The target is a DNA-binding protein from Pseudomonadota, and the sequence shown may be a single domain of it.

Target sequence: MTSNSEALTPEQVKQNLRAQGKTLKQVALENNLEPSDVYKVMNGSRKGLYGKGHEIAVLLGLKAKPETVS

Starting binder: SSLEERERSFVDSMFDIREDLDDWNDRDIVSIISLIFEEEFIIEDEERARRVIRRFVRLYRRSDLSVEEFARILFRAFVEAMFQ

A model of the two together, with the target as the first chain:
């Protein structure tokens, strides 16, 4: 049994953004998101975000599309 | 680039979370503030950083400080504590 979906860790997300010269705030603003919501998702919180938290997690790479188990 | 520019950016980010400063528990808000600091600094001693931040969050919650005053005080205390 293997998972073919690969999600990034928060540390990897931060490293990727640093390599691009971007901040989480910039990513939020570029995507018409509130910076506070992005910070909450990076912290692993879904408090007050409901479905928005999942969408942000996918955007950041913290969630990846699950693949069908072969 | 400069500490002054980093402080201004930090203050702006603290305004973004101003409502959370009042509504969230200490653990979560300390973690979020630590994340904001990581946008300006590389933090190798996360426990020390969180202790500094928690102390000032608790001070803020018992004070009449504005968000800007709090953010500037915290930023300066953080830099002094972590990079002395």
């Amino acid at each position: 049994m293997t998972s073919n979906s690969e999600a990034l860790t928060p540390e990897q997300v931060k490293q990727n953004l640093r390599a691009q010269g971007k901040t989480l705030k910039q990513v939020a603003l570029e995507n018409n998101l509130e910076p506070s919501d992005v910070y909450k998702v990076m912290n692993g919180s879904r408090k007050g975000l409901y479905g928005k938290g999942h969408e942000i997690a996918v955007l950041l790479g913290l969630k990846a599309k699950p693949e069908t188990v072969s | 680039s400069s500490l002054e520019e980093r402080e201004r950016s930090f203050v702006d980010s603290m305004f973004d979370i101003r409502e959370d400063l009042d509504d969230w528990n200490d653990r979560d808000i300390v973690s979020i503030i630590s994340l904001i600091f990581e946008e300006e600094f590389i933090i190798e001693d996360e426990e020390r950083a969180r202790r500094v931040i928690r102390r000032f969050v608790r001070l803020y919650r018992r004070s009449d400080l504005s968000v800007e005053e709090f953010a500037r005080i915290l930023f300066r205390a953080f830099v002094e504590a972590m990079f002395q």

All structures and binding effects described here are predicted by computation, and none has been measured in the laboratory.

With D to I at position 20, in helix 1, the binder is predicted to end up binding about as well as the starting design, which remains the parent. D20 forms a salt bridge with the target's K40, whereas the uncharged isoleucine only grazes that lysine. The salt bridge therefore seems dispensable.

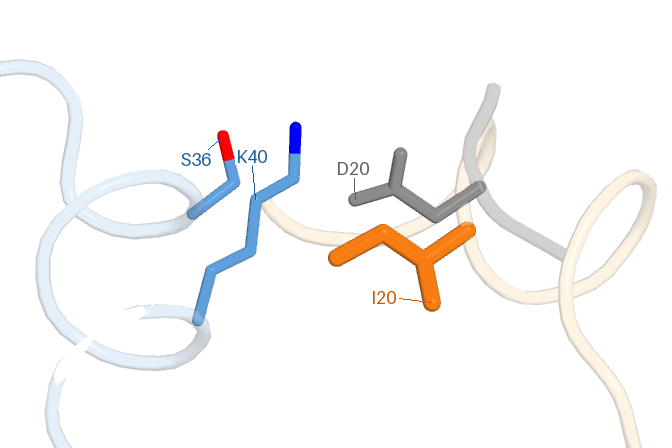
D to I at position 20 near the target's S36 and K40, with the old side chain in gray, the new one in orange and target residues in blue. Dashes in these pictures mark polar contacts in a single prediction; the discussion ignores those that don't recur across predictions.

After E to W at position 39, in helix 2, the modelled interface is far less stable, and the parent is retained. E39 rests against the target's T23 and L24 and hydrogen bonds to the backbone of L24. Tryptophan lies against the target's R18, G21, K22 and T23 instead, giving up L24 and the hydrogen bond. Elsewhere, the binder's D28 gains contact with the target's S45, and its W24 loses the target's K47. A carboxylate can accept a hydrogen bond from a backbone amide, and the bulky indole probably cannot make up for losing that anchor.

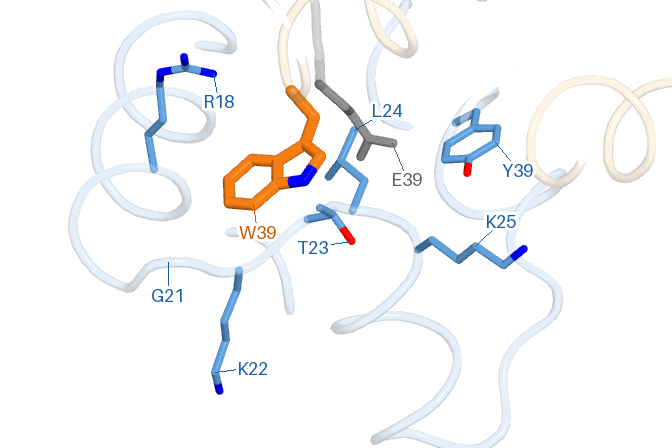
E to W at position 39, with the target's R18, G21, K22, T23, L24, K25 and Y39.

W to D at position 24, E to D at position 39 and E to K at position 46, applied together, yield a tighter predicted binder, which becomes the parent. In the binder's loop, W24 lies against the target's K40, S45 and K47, while D24 makes no lasting contact. The shorter D39 keeps both the contact with the target's T23 and the hydrogen bond to its L24 backbone. In helix 3, E46 sits near the like-charged E11 of the target, and K46 turns this into a salt bridge, although it is also near the target's positive K14. The binder's I42 newly meets the target's R18. The charge reversal is a plausible source of the gain, but no variant separates the three mutations.

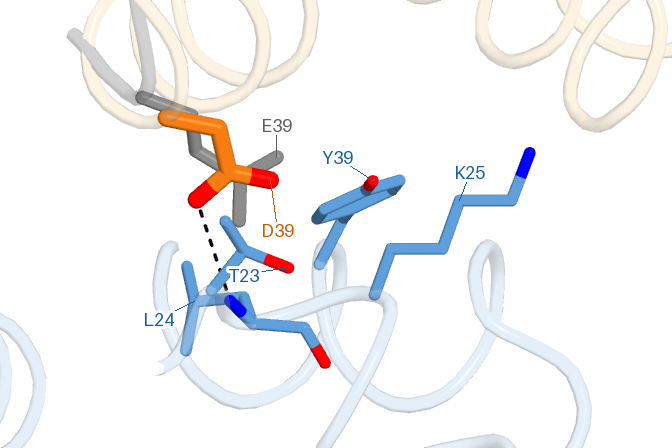
E to D at position 39, with the target's T23, L24, K25 and Y39.

L to N at position 35, in helix 2, is predicted to be highly unfavorable for binding and is dropped. The parent's leucine nestles against the target's K14, Y39 and M42, but the variant cannot be placed on the target with confidence. A lysine's hydrocarbon stem, an aromatic ring and a methionine make a greasy surface, which likely suits leucine much better than a small polar amide.

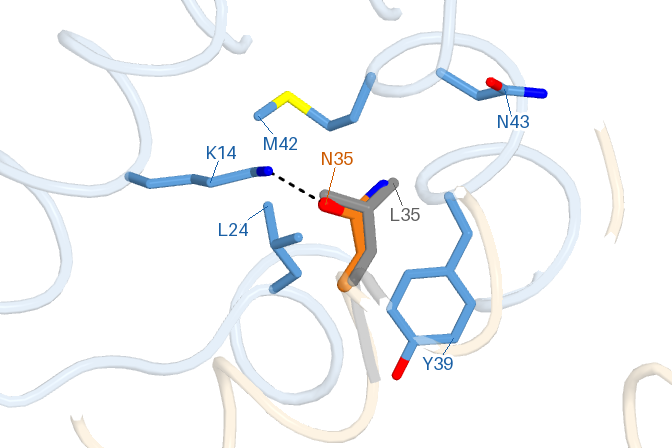
L to N at position 35, with the target's K14, L24, Y39, M42 and N43.

If L to Y at position 35 is made, the binder is expected to bind the target worse, so leucine stays. Tyrosine keeps the target's K14 and M42, reaches L24 and N43, and hydrogen bonds to the M42 backbone, but it loses Y39. The binder's I32 gains the target's K40, while its I42 parts from the target's R18. The ring may be hydrophobic enough to occupy this site yet too large to sit as leucine does, and the added hydrogen bond evidently does not compensate.

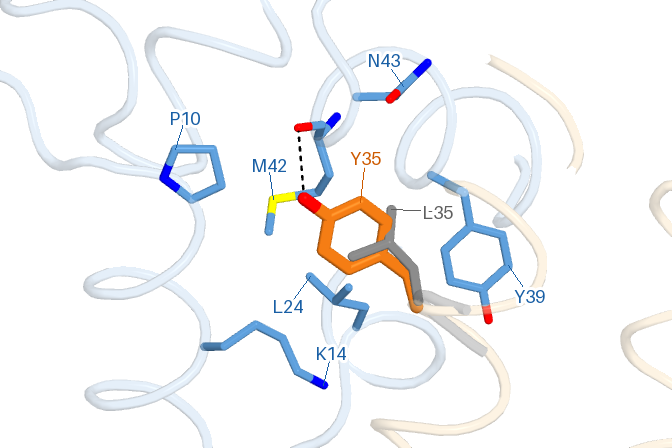
L to Y at position 35, with the target's P10, K14, L24, Y39, M42 and N43.

With S to G at position 31, E to G at position 38 and K to E at position 46, the binder ends up binding far worse in the prediction, and the parent stands. No reliable bound arrangement emerges. In the parent, S31 just brushes the target's N43. E38, though near the target's acidic E11, lies against K14, forms a salt bridge with it, and hydrogen bonds to R18 through its own backbone. The variant removes that side chain, replaces the K46 salt bridge to the target's E11 with a like-charge pairing, and puts two flexible glycines into helix 2. Any of these could contribute.

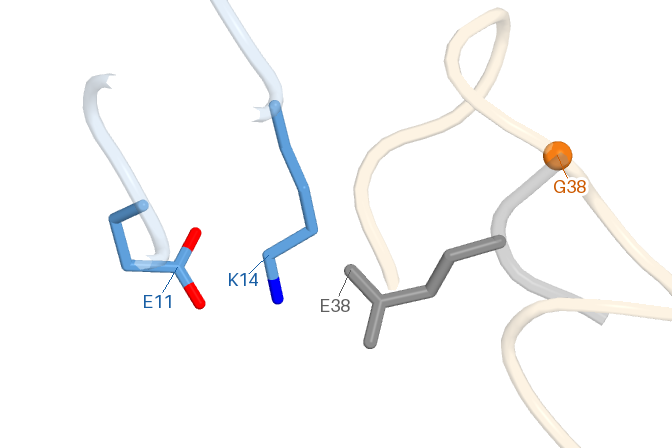
E to G at position 38, with the variant laid onto the parent's pose and the target's E11 and K14 drawn.

The predicted interface after E to Y at position 40, in helix 2, is more stable, and this variant becomes the parent. E40 has no persistent contact with the target, and tyrosine only skims its T23. The other changes are nearby, where the binder's L35 now reaches the target's L24 and its E38 forms a salt bridge with the target's R18. The tyrosine's own contact explains little, so it may act indirectly, by altering how the helix sits.

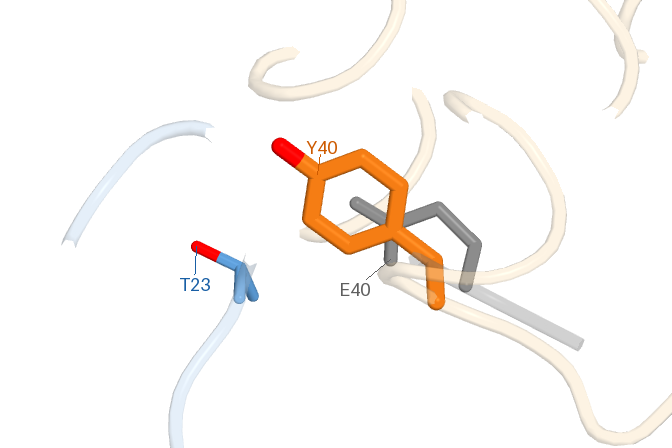
E to Y at position 40, with the target's T23.

I to V at position 36, also in helix 2, yields a tighter binder in the model and is carried forward. Both side chains press against the target's Y39. With valine present, the binder's D39 gains hydrogen bonds to the target's K25 backbone and to its Y39. Valine is smaller by one carbon, which may preserve the hydrophobic contact while letting the aspartate settle closer.

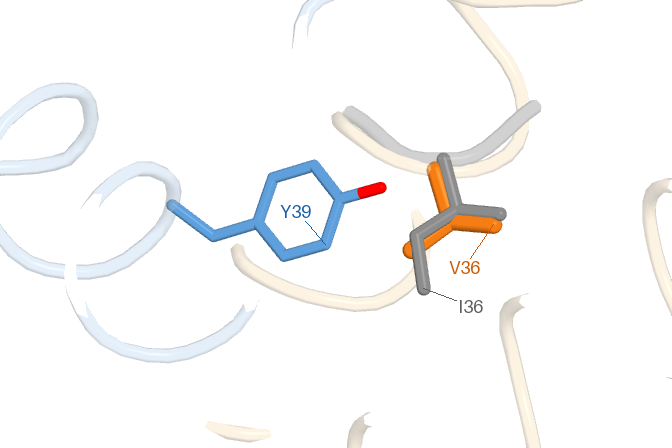
I to V at position 36, with the target's Y39.

L to K at position 35 is computed to be strongly unfavorable for binding and is not kept. In the current parent, L35 is surrounded by the target's K14, L24, Y39, M42 and N43. With lysine, the binder has no dependable placement. Holding a positive charge in this largely nonpolar site, beside the target's own K14, is probably costly.

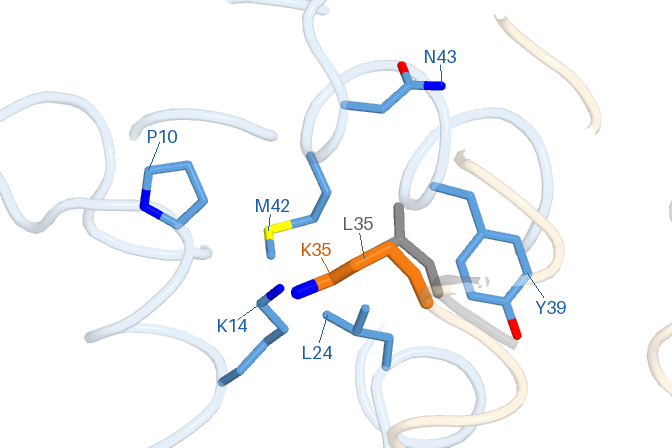
L to K at position 35, with the variant laid onto the parent's pose and the target's P10, K14, L24, Y39, M42 and N43 drawn.

If D to I at position 26, S to L at position 31 and V to Y at position 36 are made, the binder is expected to bind much worse, leaving the parent in place. In the parent, the loop residue D26 lightly touches the target's K40, S31 does the same with its N43, and V36 sits against its Y39. The variant's position on the target is too uncertain to assign contacts. Crowding by tyrosine would fit the benefit of a smaller residue at position 36, but the other two mutations could also be responsible.

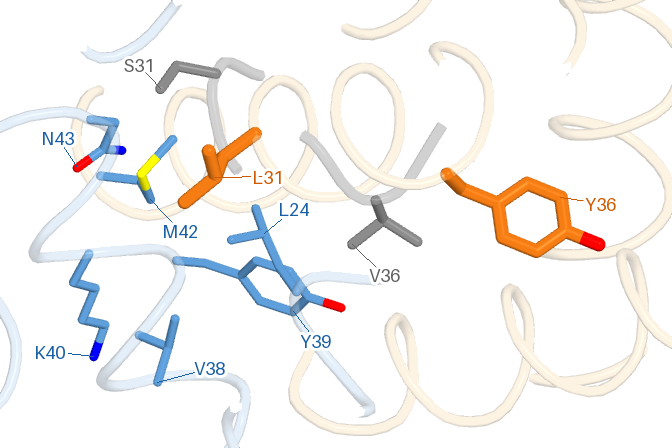
S to L at position 31 and V to Y at position 36, with the variant laid onto the parent's pose and the target's L24, V38, Y39, K40, M42 and N43 drawn.

As for L to R at position 35, the binder ends up with far weaker predicted binding, and the parent is unchanged. Leucine's snug packing among the target's K14, L24, Y39, M42 and N43 gives way to a complex that cannot be confidently modelled. Arginine is long and charged, so it likely meets the same difficulty as lysine.

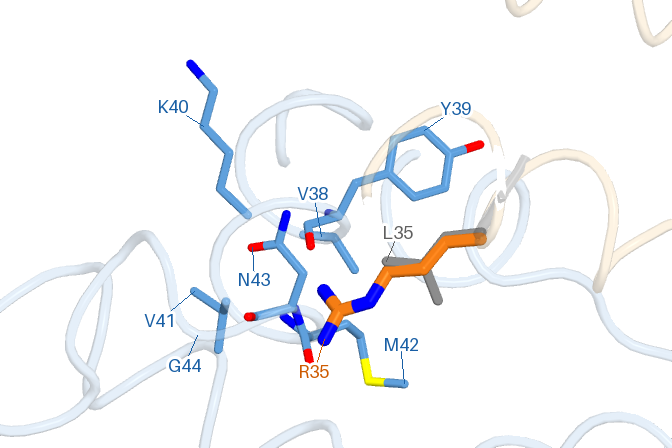
L to R at position 35, with the variant laid onto the parent's pose and the target's V38, Y39, K40, V41, M42, N43 and G44 drawn.

After D to G at position 16, D to Y at position 26 and E to D at position 38, the computed interface is less stable, and the variant is set aside. D16, in helix 1, forms a salt bridge with the target's K25 and lies against P35, while glycine merely brushes S36. Y26 loses the faint contact with the target's K40. D38 keeps the packing and salt bridge with the target's K14, adds a salt bridge to R18 and is no longer close to E11. The binder's D12 also takes up a salt bridge with the target's K25. Since the changes at position 38 look helpful, losing D16 to a helix-weakening glycine is a reasonable suspect, though it is not tested alone.

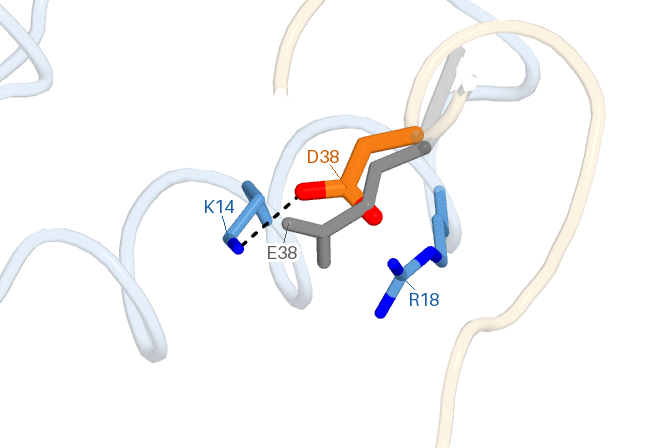
E to D at position 38, with the target's K14 and R18.

D to S at position 12, in helix 1, yields a binder predicted to be roughly equivalent to the parent, and it is not adopted. Aspartate makes only glancing contact with the target's K25, whereas serine hydrogen bonds to it. Such a bond may add little because water competes for both partners.

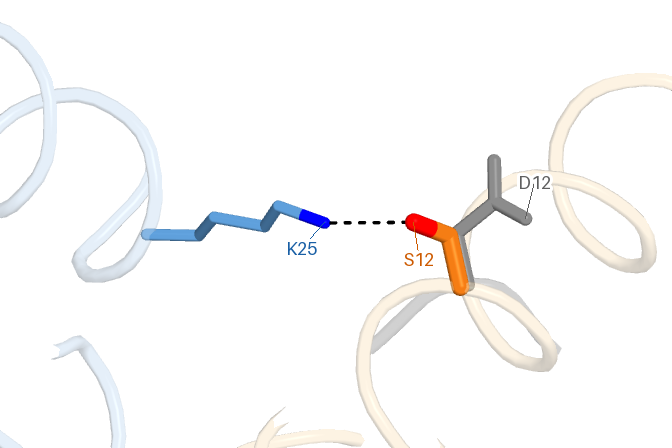
D to S at position 12, with the target's K25.

Combining D to S at position 12, D to I at position 20 and S to N at position 31 is about neutral for predicted binding, so the parent carries on. S12 again hydrogen bonds to the target's K25, and I20 replaces the salt bridge to its K40 with packing. N31 hydrogen bonds to the target's N43, which serine hardly reaches. The binder's D28 also hydrogen bonds to N43, its I32 leans on the same residue, and its E38 is no longer near the target's E11. These additions bring no clear net benefit.

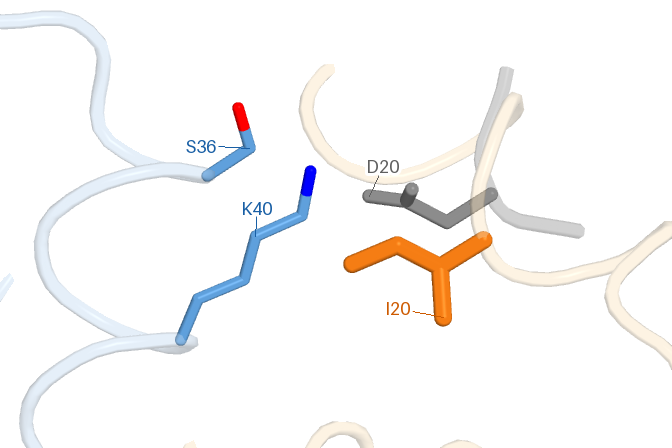
D to I at position 20, with the target's S36 and K40.

If Q to N at position 84 is made, the binder is expected to bind about equally well, and the parent is kept. Neither amide makes steady contact with the target from this C-terminal position, which is consistent with the lack of effect.

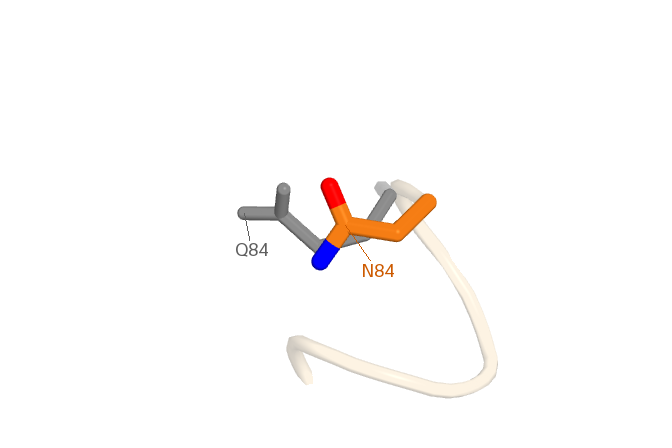
Q to N at position 84, with no target residue close enough to be drawn.

With D to S at position 12, D to I at position 20 and L to M at position 59, the binder ends up binding about as well as before in the model, and none of the mutations is retained. S12 gains its hydrogen bond to the target's K25, and I20 again trades a salt bridge for packing on the target's K40. Position 59, in helix 3, has no steady target contact with either side chain. The binder's I32 shifts from the target's Y39 and K40 to N43, and its E38 is no longer close to the target's E11. The gains and losses may simply balance.

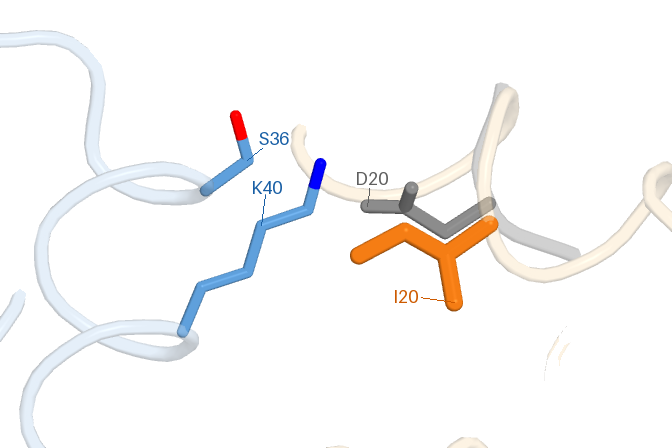
D to I at position 20, with the target's S36 and K40.

The best design overall carries W to D at position 24, I to V at position 36, E to D at position 39, E to Y at position 40 and E to K at position 46. It is predicted to bind far better than the starting design, with a confidently modelled interface.

Final binder: SSLEERERSFVDSMFDIREDLDDDNDRDIVSIISLVFEDYFIIEDKERARRVIRRFVRLYRRSDLSVEEFARILFRAFVEAMFQ

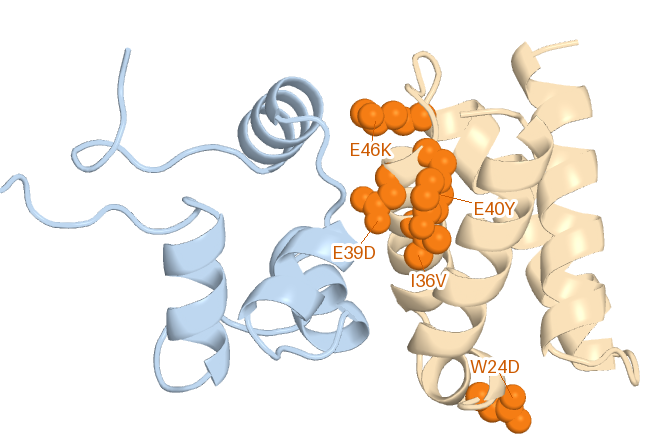
The whole final complex, with the target in pale blue, the binder in pale orange and the side chains that differ from the start as orange spheres.

Against this target, the predictions favor an interface centered on the binder's helix 2. Position 35 calls for a medium-sized hydrophobic side chain among the target's K14, L24, Y39, M42 and N43, and leucine does better than every replacement tried. Binder residues I17, I32 and V36 also cover the target's Y39, with valine preferred to isoleucine at position 36. Position 39 suits a carboxylate that can hydrogen bond to the target's backbone at L24 and K25. Tyrosine is favored over glutamate at position 40, despite making little direct contact.

Around this core, the best design matches charges, pairing binder D16 with target K25, binder E38 with target K14 and binder K46 with target E11, although these positions are only ever changed alongside others. Binder positions 12, 20 and 84 tolerate the substitutions tried. The predictions argue most clearly against asparagine or a positive charge at position 35 and tryptophan at position 39, and less strongly against tyrosine at position 35. More tentatively, they discourage glycines in the contacting helices and bulk at position 36.